Researcher: The target is phenylalanine ammonia lyase from Rhodotorula, possibly a single domain of it: MQRAIPVPLPRLLSLLPRNGLGASVYESRWAGKGLPVPTTAAPSSNETCRWDVKKVKLHTDNGKIRARAYGVLHWKGKRITPQDKEYEPIRGGYKYLWQSAVPPQVLIERAQAAAKSREAAPSPAEEAEA

The starting binder is this miniprotein: GDEDDYEEDDFDYYDEEYYKYTEDRLERALERFKASDSEFVKTLYSRLEKYFREFMALVGNRGGISDEVLEDLLDDIWDFFLDFYDLLND

Co-folded model of the target and the binder:
Amino acid sequence: MQRAIPVPLPRLLSLLPRNGLGASVYESRWAGKGLPVPTTAAPSSNETCRWDVKKVKLHTDNGKIRARAYGVLHWKGKRITPQDKEYEPIRGGYKYLWQSAVPPQVLIERAQAAAKSREAAPSPAEEAEA
Amino acid sequence: GDEDDYEEDDFDYYDEEYYKYTEDRLERALERFKASDSEFVKTLYSRLEKYFREFMALVGNRGGISDEVLEDLLDDIWDFFLDFYDLLND
């Protein structure tokens, strides 16, 4: 079992499903400053400081990861991104270290558990009766 | 004409939309800081204004500064804005 390790944002997004689209992320130093950040149990709490990722352009070339990410910034229960914008650029992705509200390893474990549950109790819910 | 010609835009850290949006956000922040009577916030305004002038000078002098230095300056300005955003709203 591996604990979440803070990483640059491009690396974090590359480890998340759908390159982080739909994820909530935050700078690790926000937690270090005592700011409220999301947790795995409450990844979308309104009272947290977080970016909700809305768009990602991820490019991997020869092991080099580049990313341009866009999202909605929430800050202690307030939306900072203007209401008339769907999203804005996420800054600081290369300069700082980041974490997701739900760590990548947790998402992988949940997906594996869900797959096992489906196999153990296969549900052909589409059993059409003739 | 095939549909696989939809490569995403060339990856570029700083495109025109990115710089324009960042400039607009910094100008709004400067105005909010300037409107405060707080001595502490006035000190923050002076630092933000200095960074903003440096940013505009760097953008205007494209041959003198690397993209890395420009990126670091923008991140510093954004950090100051976020660090003190609550003071502007309370």
């Amino acid at each position: 079992m591996q604990r979440a390790i803070p990483v640059p944002l491009p690396r974090l997004l590359s480890l998340l499903p759908r390159n982080g689209l739909g994820a909530s992320v935050y700078e690790s130093r926000w937690a270090g400053k005592g700011l409220p950040v999301p947790t795995t149990a409450a990844p979308s709490s309104n009272e947290t400081c977080r970016w909700d990722v809305k768009k990602v352009k991820l490019h991997t070339d020869n092991g080099k990861i580049r990313a341009r990410a866009y999202g909605v910034l929430h800050w202690k229960g307030k939306r900072i991104t203007p209401q008339d914008k769907e999203y804005e650029p996420i800054r600081g992705g290369y300069k700082y270290l980041w974490q997701s509200a739900v760590p990548p390893q947790v998402l992988i474990e949940r997906a594996q558990a869900a797959a096992k549950s489906r196999e153990a109790a296969p549900s052909p819910a589409e059993e059409a009766e003739a | 004409g095939d549909e696989d010609d939809y490569e995403e835009d060339d990856f570029d850290y700083y495109d025109e939309e990115y710089y324009k949006y960042t400039e607009d956000r910094l100008e709004r922040a400067l105005e909010r800081f300037k409107a405060s009577d707080s001595e502490f916030v006035k000190t923050l305004y002076s630092r933000l204004e200095k960074y903003f002038r440096e940013f505009m000078a760097l953008v205007g002098n494209r041959g003198g500064i690397s993209d890395e230095v420009l990126e670091d300056l923008l991140d510093d300005i954004w950090d100051f804005f976020l660090d003190f955003y609550d003071l502007l709203n309370d």

Modeller: Every structure and binding outcome here comes from prediction, and none from measurement.

Researcher: Trial 1 makes E8F and Y13D in the binder's N-terminal loop. True or false: the variant is predicted to bind less tightly than the starting design.

Modeller: False; predicted binding is roughly equal. The loop trades an acid for a ring at one position and the reverse at another. Neither design settles into a reliable pose, and the start remains the parent sequence.

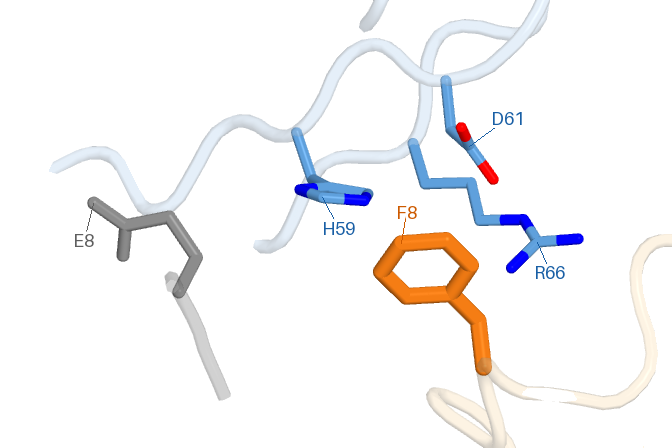
E8F near target His59, Asp61 and Arg66, with the old binder laid onto the new pose, the old side chain gray, the new orange and target residues blue. Each close-up shows one of several predicted models, with close polar atoms joined by dashes; the discussion ignores those that don't recur across predictions.

Researcher: Trial 2 makes D75K and Y85H in helix 3. Are they likely to make the binder stickier?

Modeller: No, likely less sticky, so both are dropped. The placement is still uncertain. Turning an acid into a base may suit this lysine- and arginine-rich target poorly, but the smaller ring at binder position 85 could also be responsible.

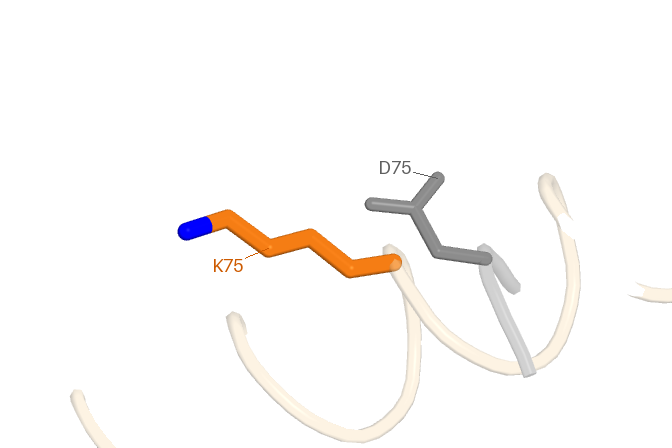
D75K, with the old binder laid onto the new pose and no target residue near enough to draw.

Researcher: Trial 3 makes F11I in the N-terminal loop and N89Y at the other end. Are they tolerated without loss of affinity?

Modeller: Yes, with predicted affinity about unchanged. One ring is removed and another added, without giving the binder a definite place on the target. Neither edit is kept.

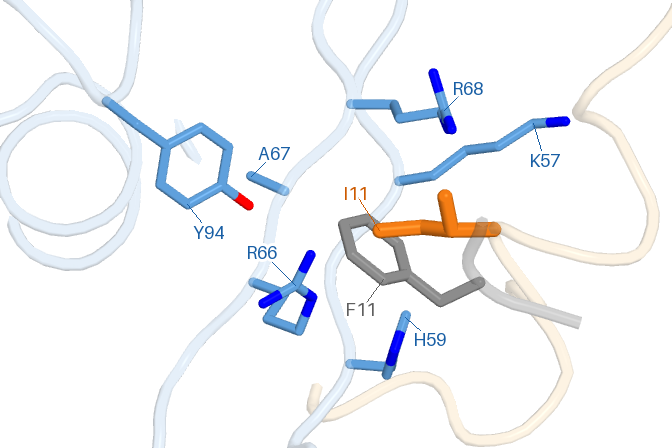
F11I with target Lys57, His59, Arg66, Arg68 and Tyr94.

Researcher: What do L82F and D86E, in trial 4, do to the strength of the complex?

Modeller: They weaken it in the prediction and are discarded. Both enlarge a helix 3 side chain while keeping its general character. Crowding is conceivable, but there is no dependable pose to show it.

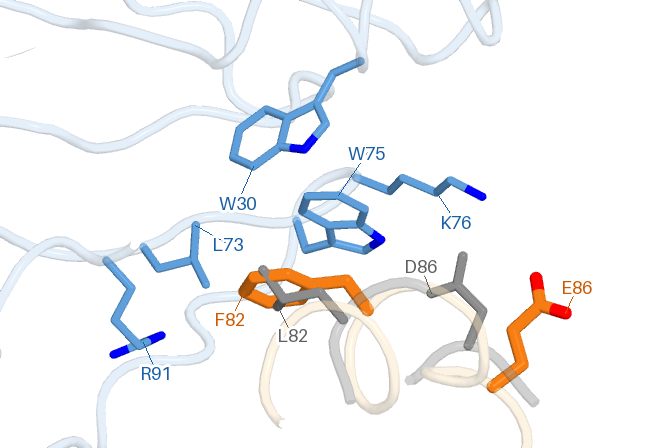
L82F and D86E with target Trp30, Leu73, Trp75, Lys76 and Arg91.

Researcher: Trial 5 pairs R25W in helix 1 with D76N in helix 3. Harmful or helpful?

Modeller: Neither, the predictions suggest. Removing a base and an acid preserves net charge, and the added indole brings no settled interface. The parent sequence stays.

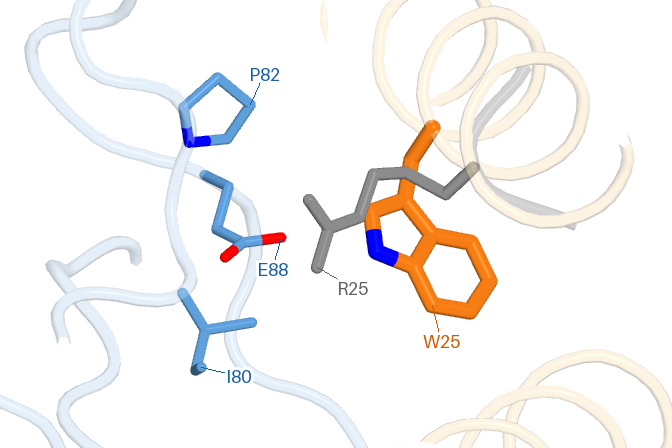
R25W with target Ile80, Pro82 and Glu88.

Researcher: Trial 6 makes F11W and D12N in the N-terminal loop. True or false: predicted binding is looser than for the parent sequence.

Modeller: False; it comes out much the same. A larger ring beside a neutralized acid leaves the binder's position unresolved, and the pair is set aside.

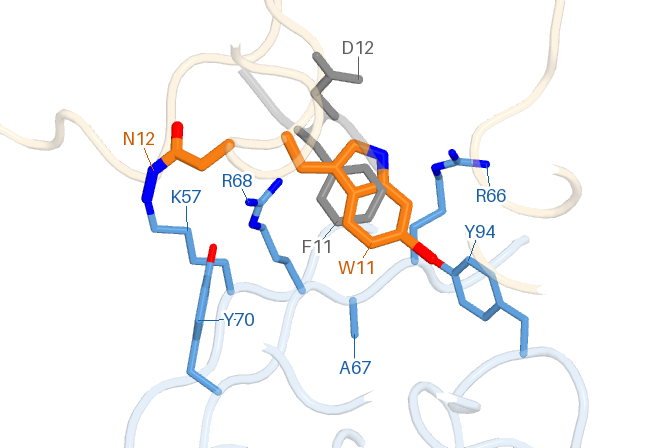
F11W and D12N with target Lys57, Arg66, Arg68, Tyr70 and Tyr94.

Researcher: Trial 7 repeats F11W, now with D12E. Is that likely to be stickier?

Modeller: No, likely unchanged, and it is not kept. Beside the binder's Trp11, an amide and a longer acid fare alike. With no reliable docking in either case, that says little about what a bound loop needs.

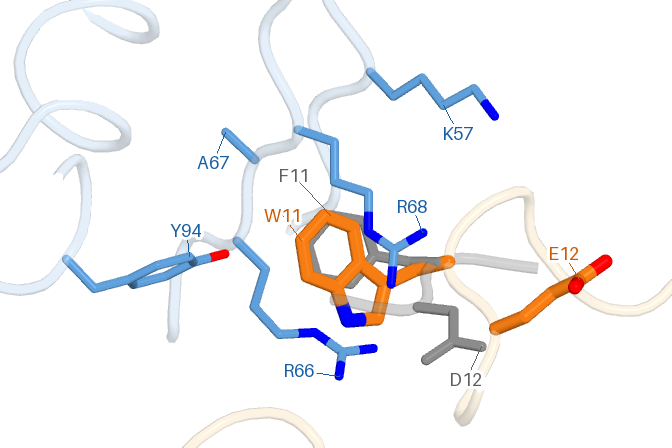
F11W and D12E with target Lys57, Arg66, Arg68 and Tyr94.

Researcher: Trial 8 combines D10Q in the same loop with D76N. Are they tolerated?

Modeller: Yes, expected affinity holds about level. Two acids become amides, but the binder remains strongly negative and still lacks a clear pose. Nothing carries forward.

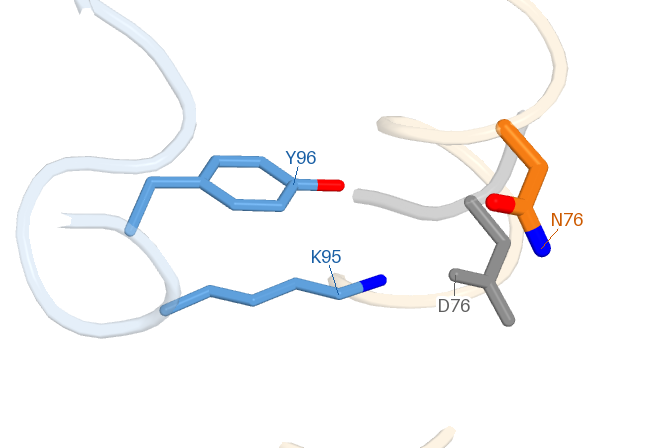
D76N with target Lys95 and Tyr96.

Researcher: Trial 9 makes D10S and, in helix 3, L74V. What happens to the strength of the complex?

Modeller: Nothing notable is predicted. Both side chains shrink, and valine is generally less comfortable in a helix than leucine, but no trustworthy contacts emerge to interpret. The parent sequence stands.

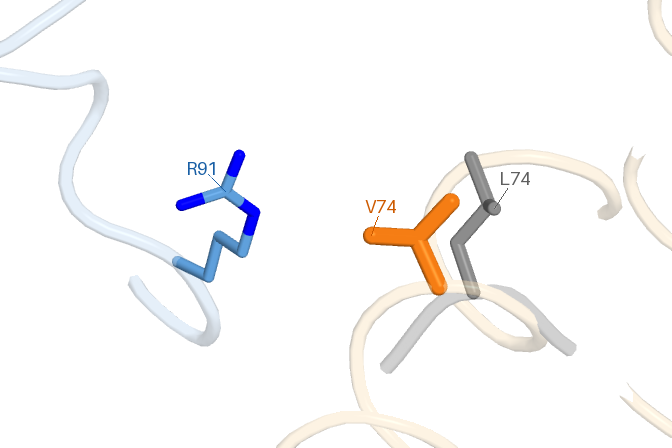
L74V with target Arg91.

Researcher: Trial 10 makes D76V and W78R in helix 3. Harmful or helpful?

Modeller: Harmful, by prediction, so both are dropped. The pair replaces an acid with a poor helix former and a large aromatic with a base. Either might hurt against a positively charged target, though the uncertain pose cannot tell us which.

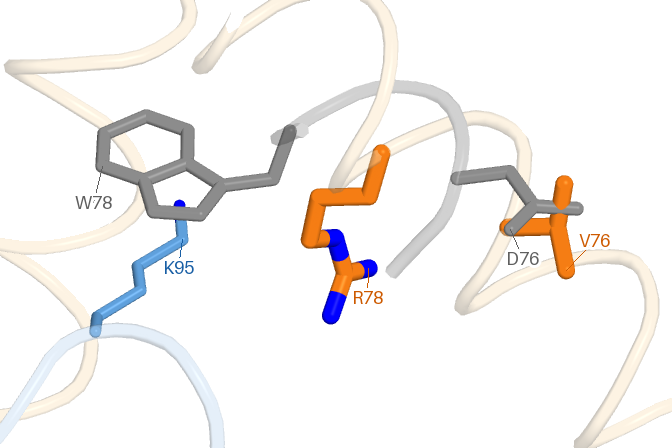
W78R and D76V near target Lys95, with the old binder laid onto the new pose.

Researcher: Trial 11 makes Y6W and Y14W in the N-terminal loop. True or false: the variant is predicted to bind less tightly.

Modeller: False; it is predicted to bind more tightly and becomes the parent sequence. A credible pose now appears, with binder helices 1 and 3 against the target region around Ile80 and Arg91. Tryptophan offers more surface than tyrosine, yet neither new ring touches the target consistently, so their contacts do not explain the gain.

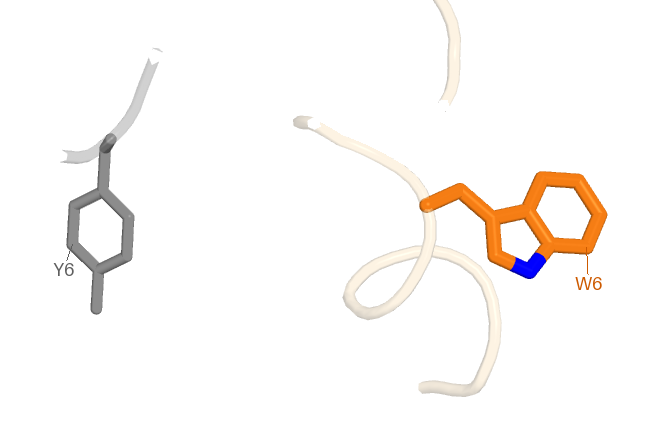
Y6W, with the old binder laid onto the new pose and no target residue within drawing range.

Researcher: Trial 12 makes R25Y in helix 1 and W78Y in helix 3. Likely stickier?

Modeller: No, likely less sticky, and both are dropped. In the parent sequence, binder Arg25 hydrogen-bonds to the backbone of target Ile80, rests on Pro82 and forms a salt bridge with Glu88. Binder Trp78 lies against target Arg91. Tyrosine cannot supply the first residue's charge or the second's broad face, and either loss may explain why the pose becomes unreliable.

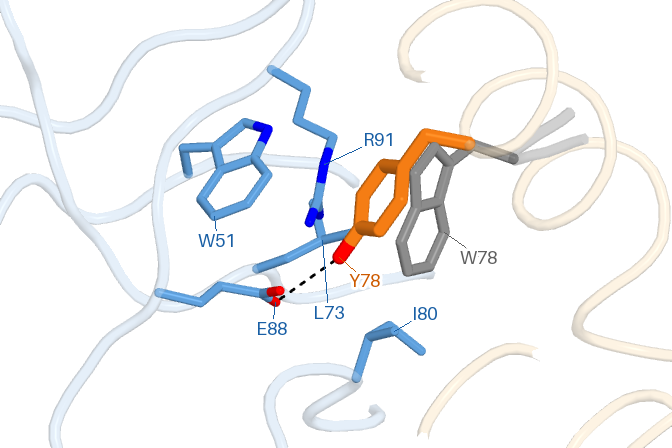
W78Y with target Trp51, Leu73, Ile80, Glu88 and Arg91.

Researcher: Trial 13 makes Y18F in helix 1 and L82I in helix 3. Are they tolerated without loss of affinity?

Modeller: No, predicted affinity falls, and the parent sequence stays. Binder Tyr18 sits against target Pro89 and Arg91, while binder Leu82 nestles among target Leu73, Trp75 and Ile80. Removing a hydroxyl and moving a branch point leaves no clear pose. Since the variant containing L82F also fared worse, that hydrophobic patch may prefer leucine's shape, although neither edit comes alone.

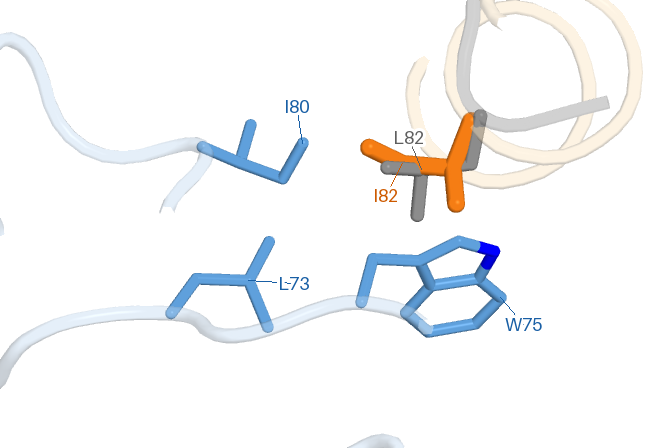
L82I with target Leu73, Trp75 and Ile80.

Researcher: Trial 14 makes T22N in helix 1 and D75L in helix 3. What do they do to the complex?

Modeller: They strengthen it greatly in the prediction, and both join the parent sequence. Binder Thr22 had no lasting contact, whereas Asn22 hydrogen-bonds to target Arg91. Binder Asp75 touched and hydrogen-bonded to target Tyr96; Leu75 gives up that bond but fits against Arg91, Gly92, Lys95 and Tyr96. Arginine and lysine have long hydrocarbon stems, which plausibly welcome an uncharged leucine.

Elsewhere, binder Asp72 gains contact with target Lys95, while binder Arg25 loses its bridge to target Glu88 and binder Leu74 leaves target Arg91. The two edits share the credit.

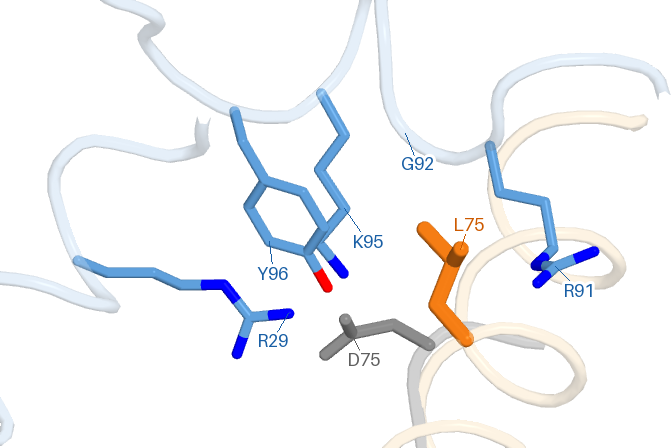
D75L with target Arg29, Arg91, Gly92, Lys95 and Tyr96.

Researcher: Trial 15 makes D12A in the N-terminal loop and E71Q in helix 3. Harmful or helpful?

Modeller: Very harmful, according to the prediction, so neither stays. Binder Asp12 only grazes target Arg68, and binder Glu71 hydrogen-bonds to the backbone of target Gly92. The variant has no dependable pose. Those contacts seem modest for so large a drop; losing two negative charges near a basic surface may contribute.

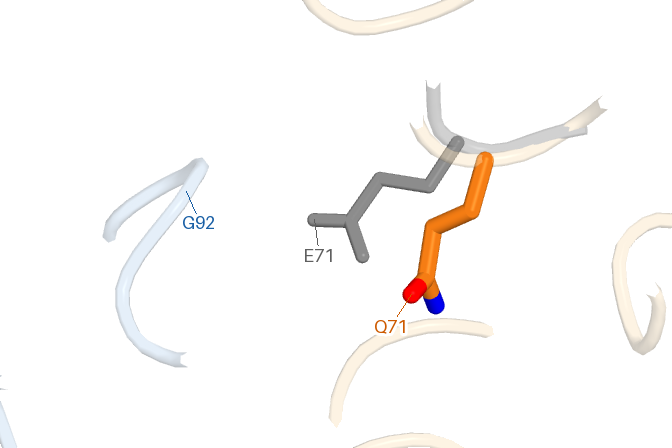
E71Q near target Gly92, with the variant laid onto the earlier design's pose.

Researcher: Trial 16 makes E3D near the N-terminus, plus E71D. True or false: predicted binding is weaker.

Modeller: False; it is roughly equal, and the parent sequence is retained. Both acids shorten but keep their charge. Binder Asp3 brushes target Lys57, where Glu3 had no steady partner, and binder Trp6 gains contact with target Lys57 and Leu58. Binder Asp71 loses the bond to target Gly92, which suggests that bond is dispensable or offset by these gains.

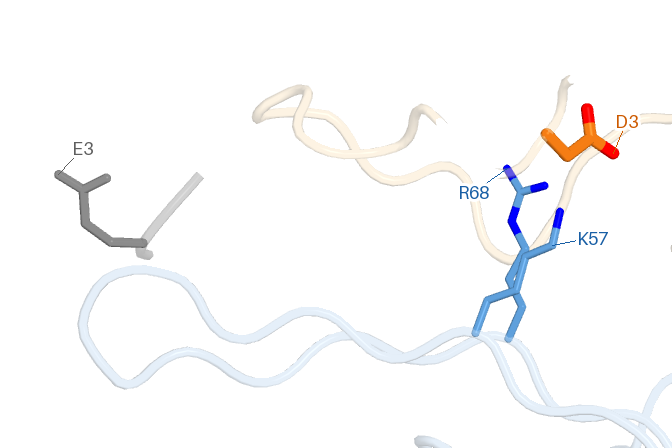
E3D with target Lys57 and Arg68, the old binder laid onto the new pose.

Researcher: Trial 17 makes F11L in the N-terminal loop and R25K in helix 1. Likely stickier?

Modeller: No, likely far less sticky, and both are rejected. Binder Phe11 lies against target His59, Arg66 and Arg68, but Leu11 keeps only Arg66. Binder Lys25 still touches target Pro82 and gains a salt bridge to Glu88, yet loses the bond to the Ile80 backbone and brings its charge near Arg91. A new backbone bond from binder Asp10 to target Arg68 does not rescue the variant.

The flat ring and arginine's hydrogen bonding may both matter once the binder is docked. Earlier variants changing these positions made little difference, but they had no settled interface to lose.

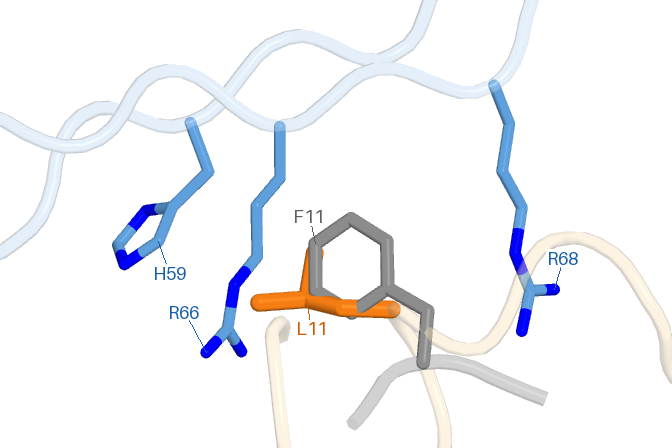
F11L with target His59, Arg66 and Arg68.

Researcher: Trial 18 makes W6F in the N-terminal loop and Y85F in helix 3. Are they tolerated?

Modeller: No, predicted affinity drops sharply, and the parent sequence stays. Binder Tyr85 rests on target Lys78 and Ile80, while binder Trp6 has no consistent contact. Phenylalanine keeps a ring at both sites but removes a hydrogen-bond donor from each, and the pose becomes uncertain. The contacts do not reveal which change costs more.

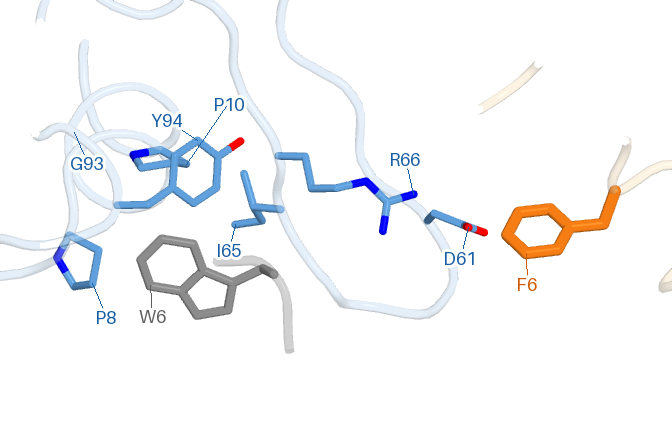
W6F near target Pro8, Pro10, Ile65, Arg66 and Tyr94, with the variant laid onto the earlier design's pose.

Researcher: Trial 19 combines E54R in helix 2 with E71D. What does that do to the strength of the complex?

Modeller: It strengthens the modelled complex, and both edits are kept. Binder position 54 has no steady target contact as either residue, and Asp71 again gives up the bond to target Gly92, so these contacts offer no explanation. E71D with E3D changed little, which hints at an indirect effect of Arg54 without isolating it.

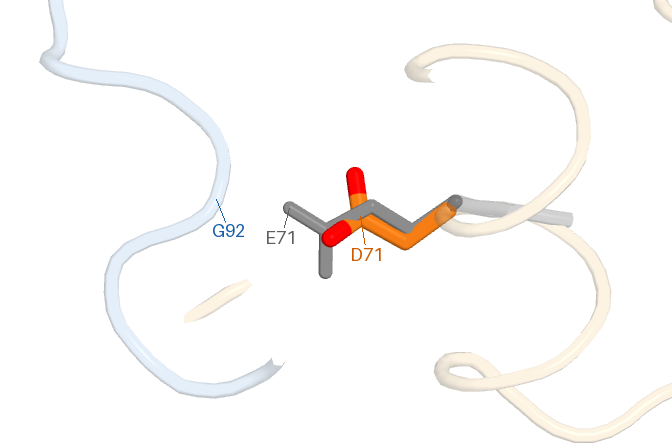
E71D with target Gly92.

Researcher: Which design is best overall?

Modeller: That one, carrying Y6W, Y14W, T22N, E54R, E71D and D75L. It has a confidently modelled interface and is predicted to bind far better than the start: GDEDDWEEDDFDYWDEEYYKYNEDRLERALERFKASDSEFVKTLYSRLEKYFRRFMALVGNRGGISDEVLDDLLLDIWDFFLDFYDLLND

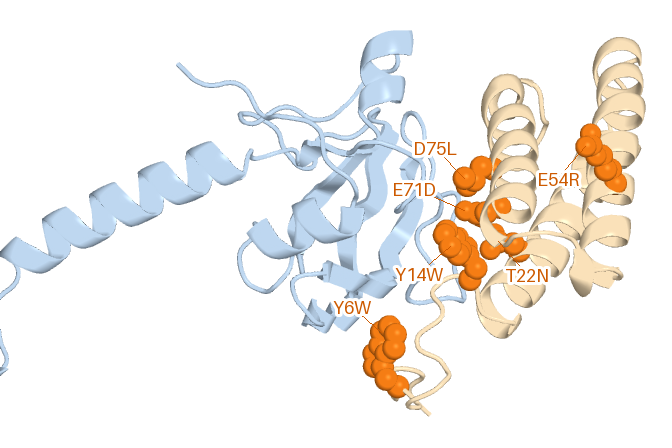
The whole final complex, with the target pale blue, the binder pale orange and side chains that differ from the start as orange spheres.

Researcher: What does this target want from a binder?

Modeller: The predictions favor aromatic and hydrophobic packing surrounded by acids. Target Arg91 is central, meeting binder Tyr18, Leu75 and Trp78 and hydrogen-bonding to Asn22. Binder Leu82 and Tyr85 cover the patch around target Ile80, whose backbone bonds to binder Arg25, while binder Tyr21 hydrogen-bonds to target Glu88.

In the loop, large rings are favored. Binder Trp6 now lies on target Lys57 and Arg68, binder Phe11 on target His59 and Arg66, and binder Tyr13 and Trp14 on target Tyr94. Binder Asp2, Asp15, Asp72, Asp79, Asp86 and Asp90 form salt bridges with target Lys55, Arg68, Lys95, Arg29, Lys76 and Lys78, respectively.

Since every edit comes paired, the cautions are tentative. The predictions disfavor shrinking the interface rings, stripping their hydroxyls, reshaping binder Leu82, replacing Arg25 in the docked binder, neutralizing Asp12 and Glu71 together, or putting a base at binder position 75 or 78.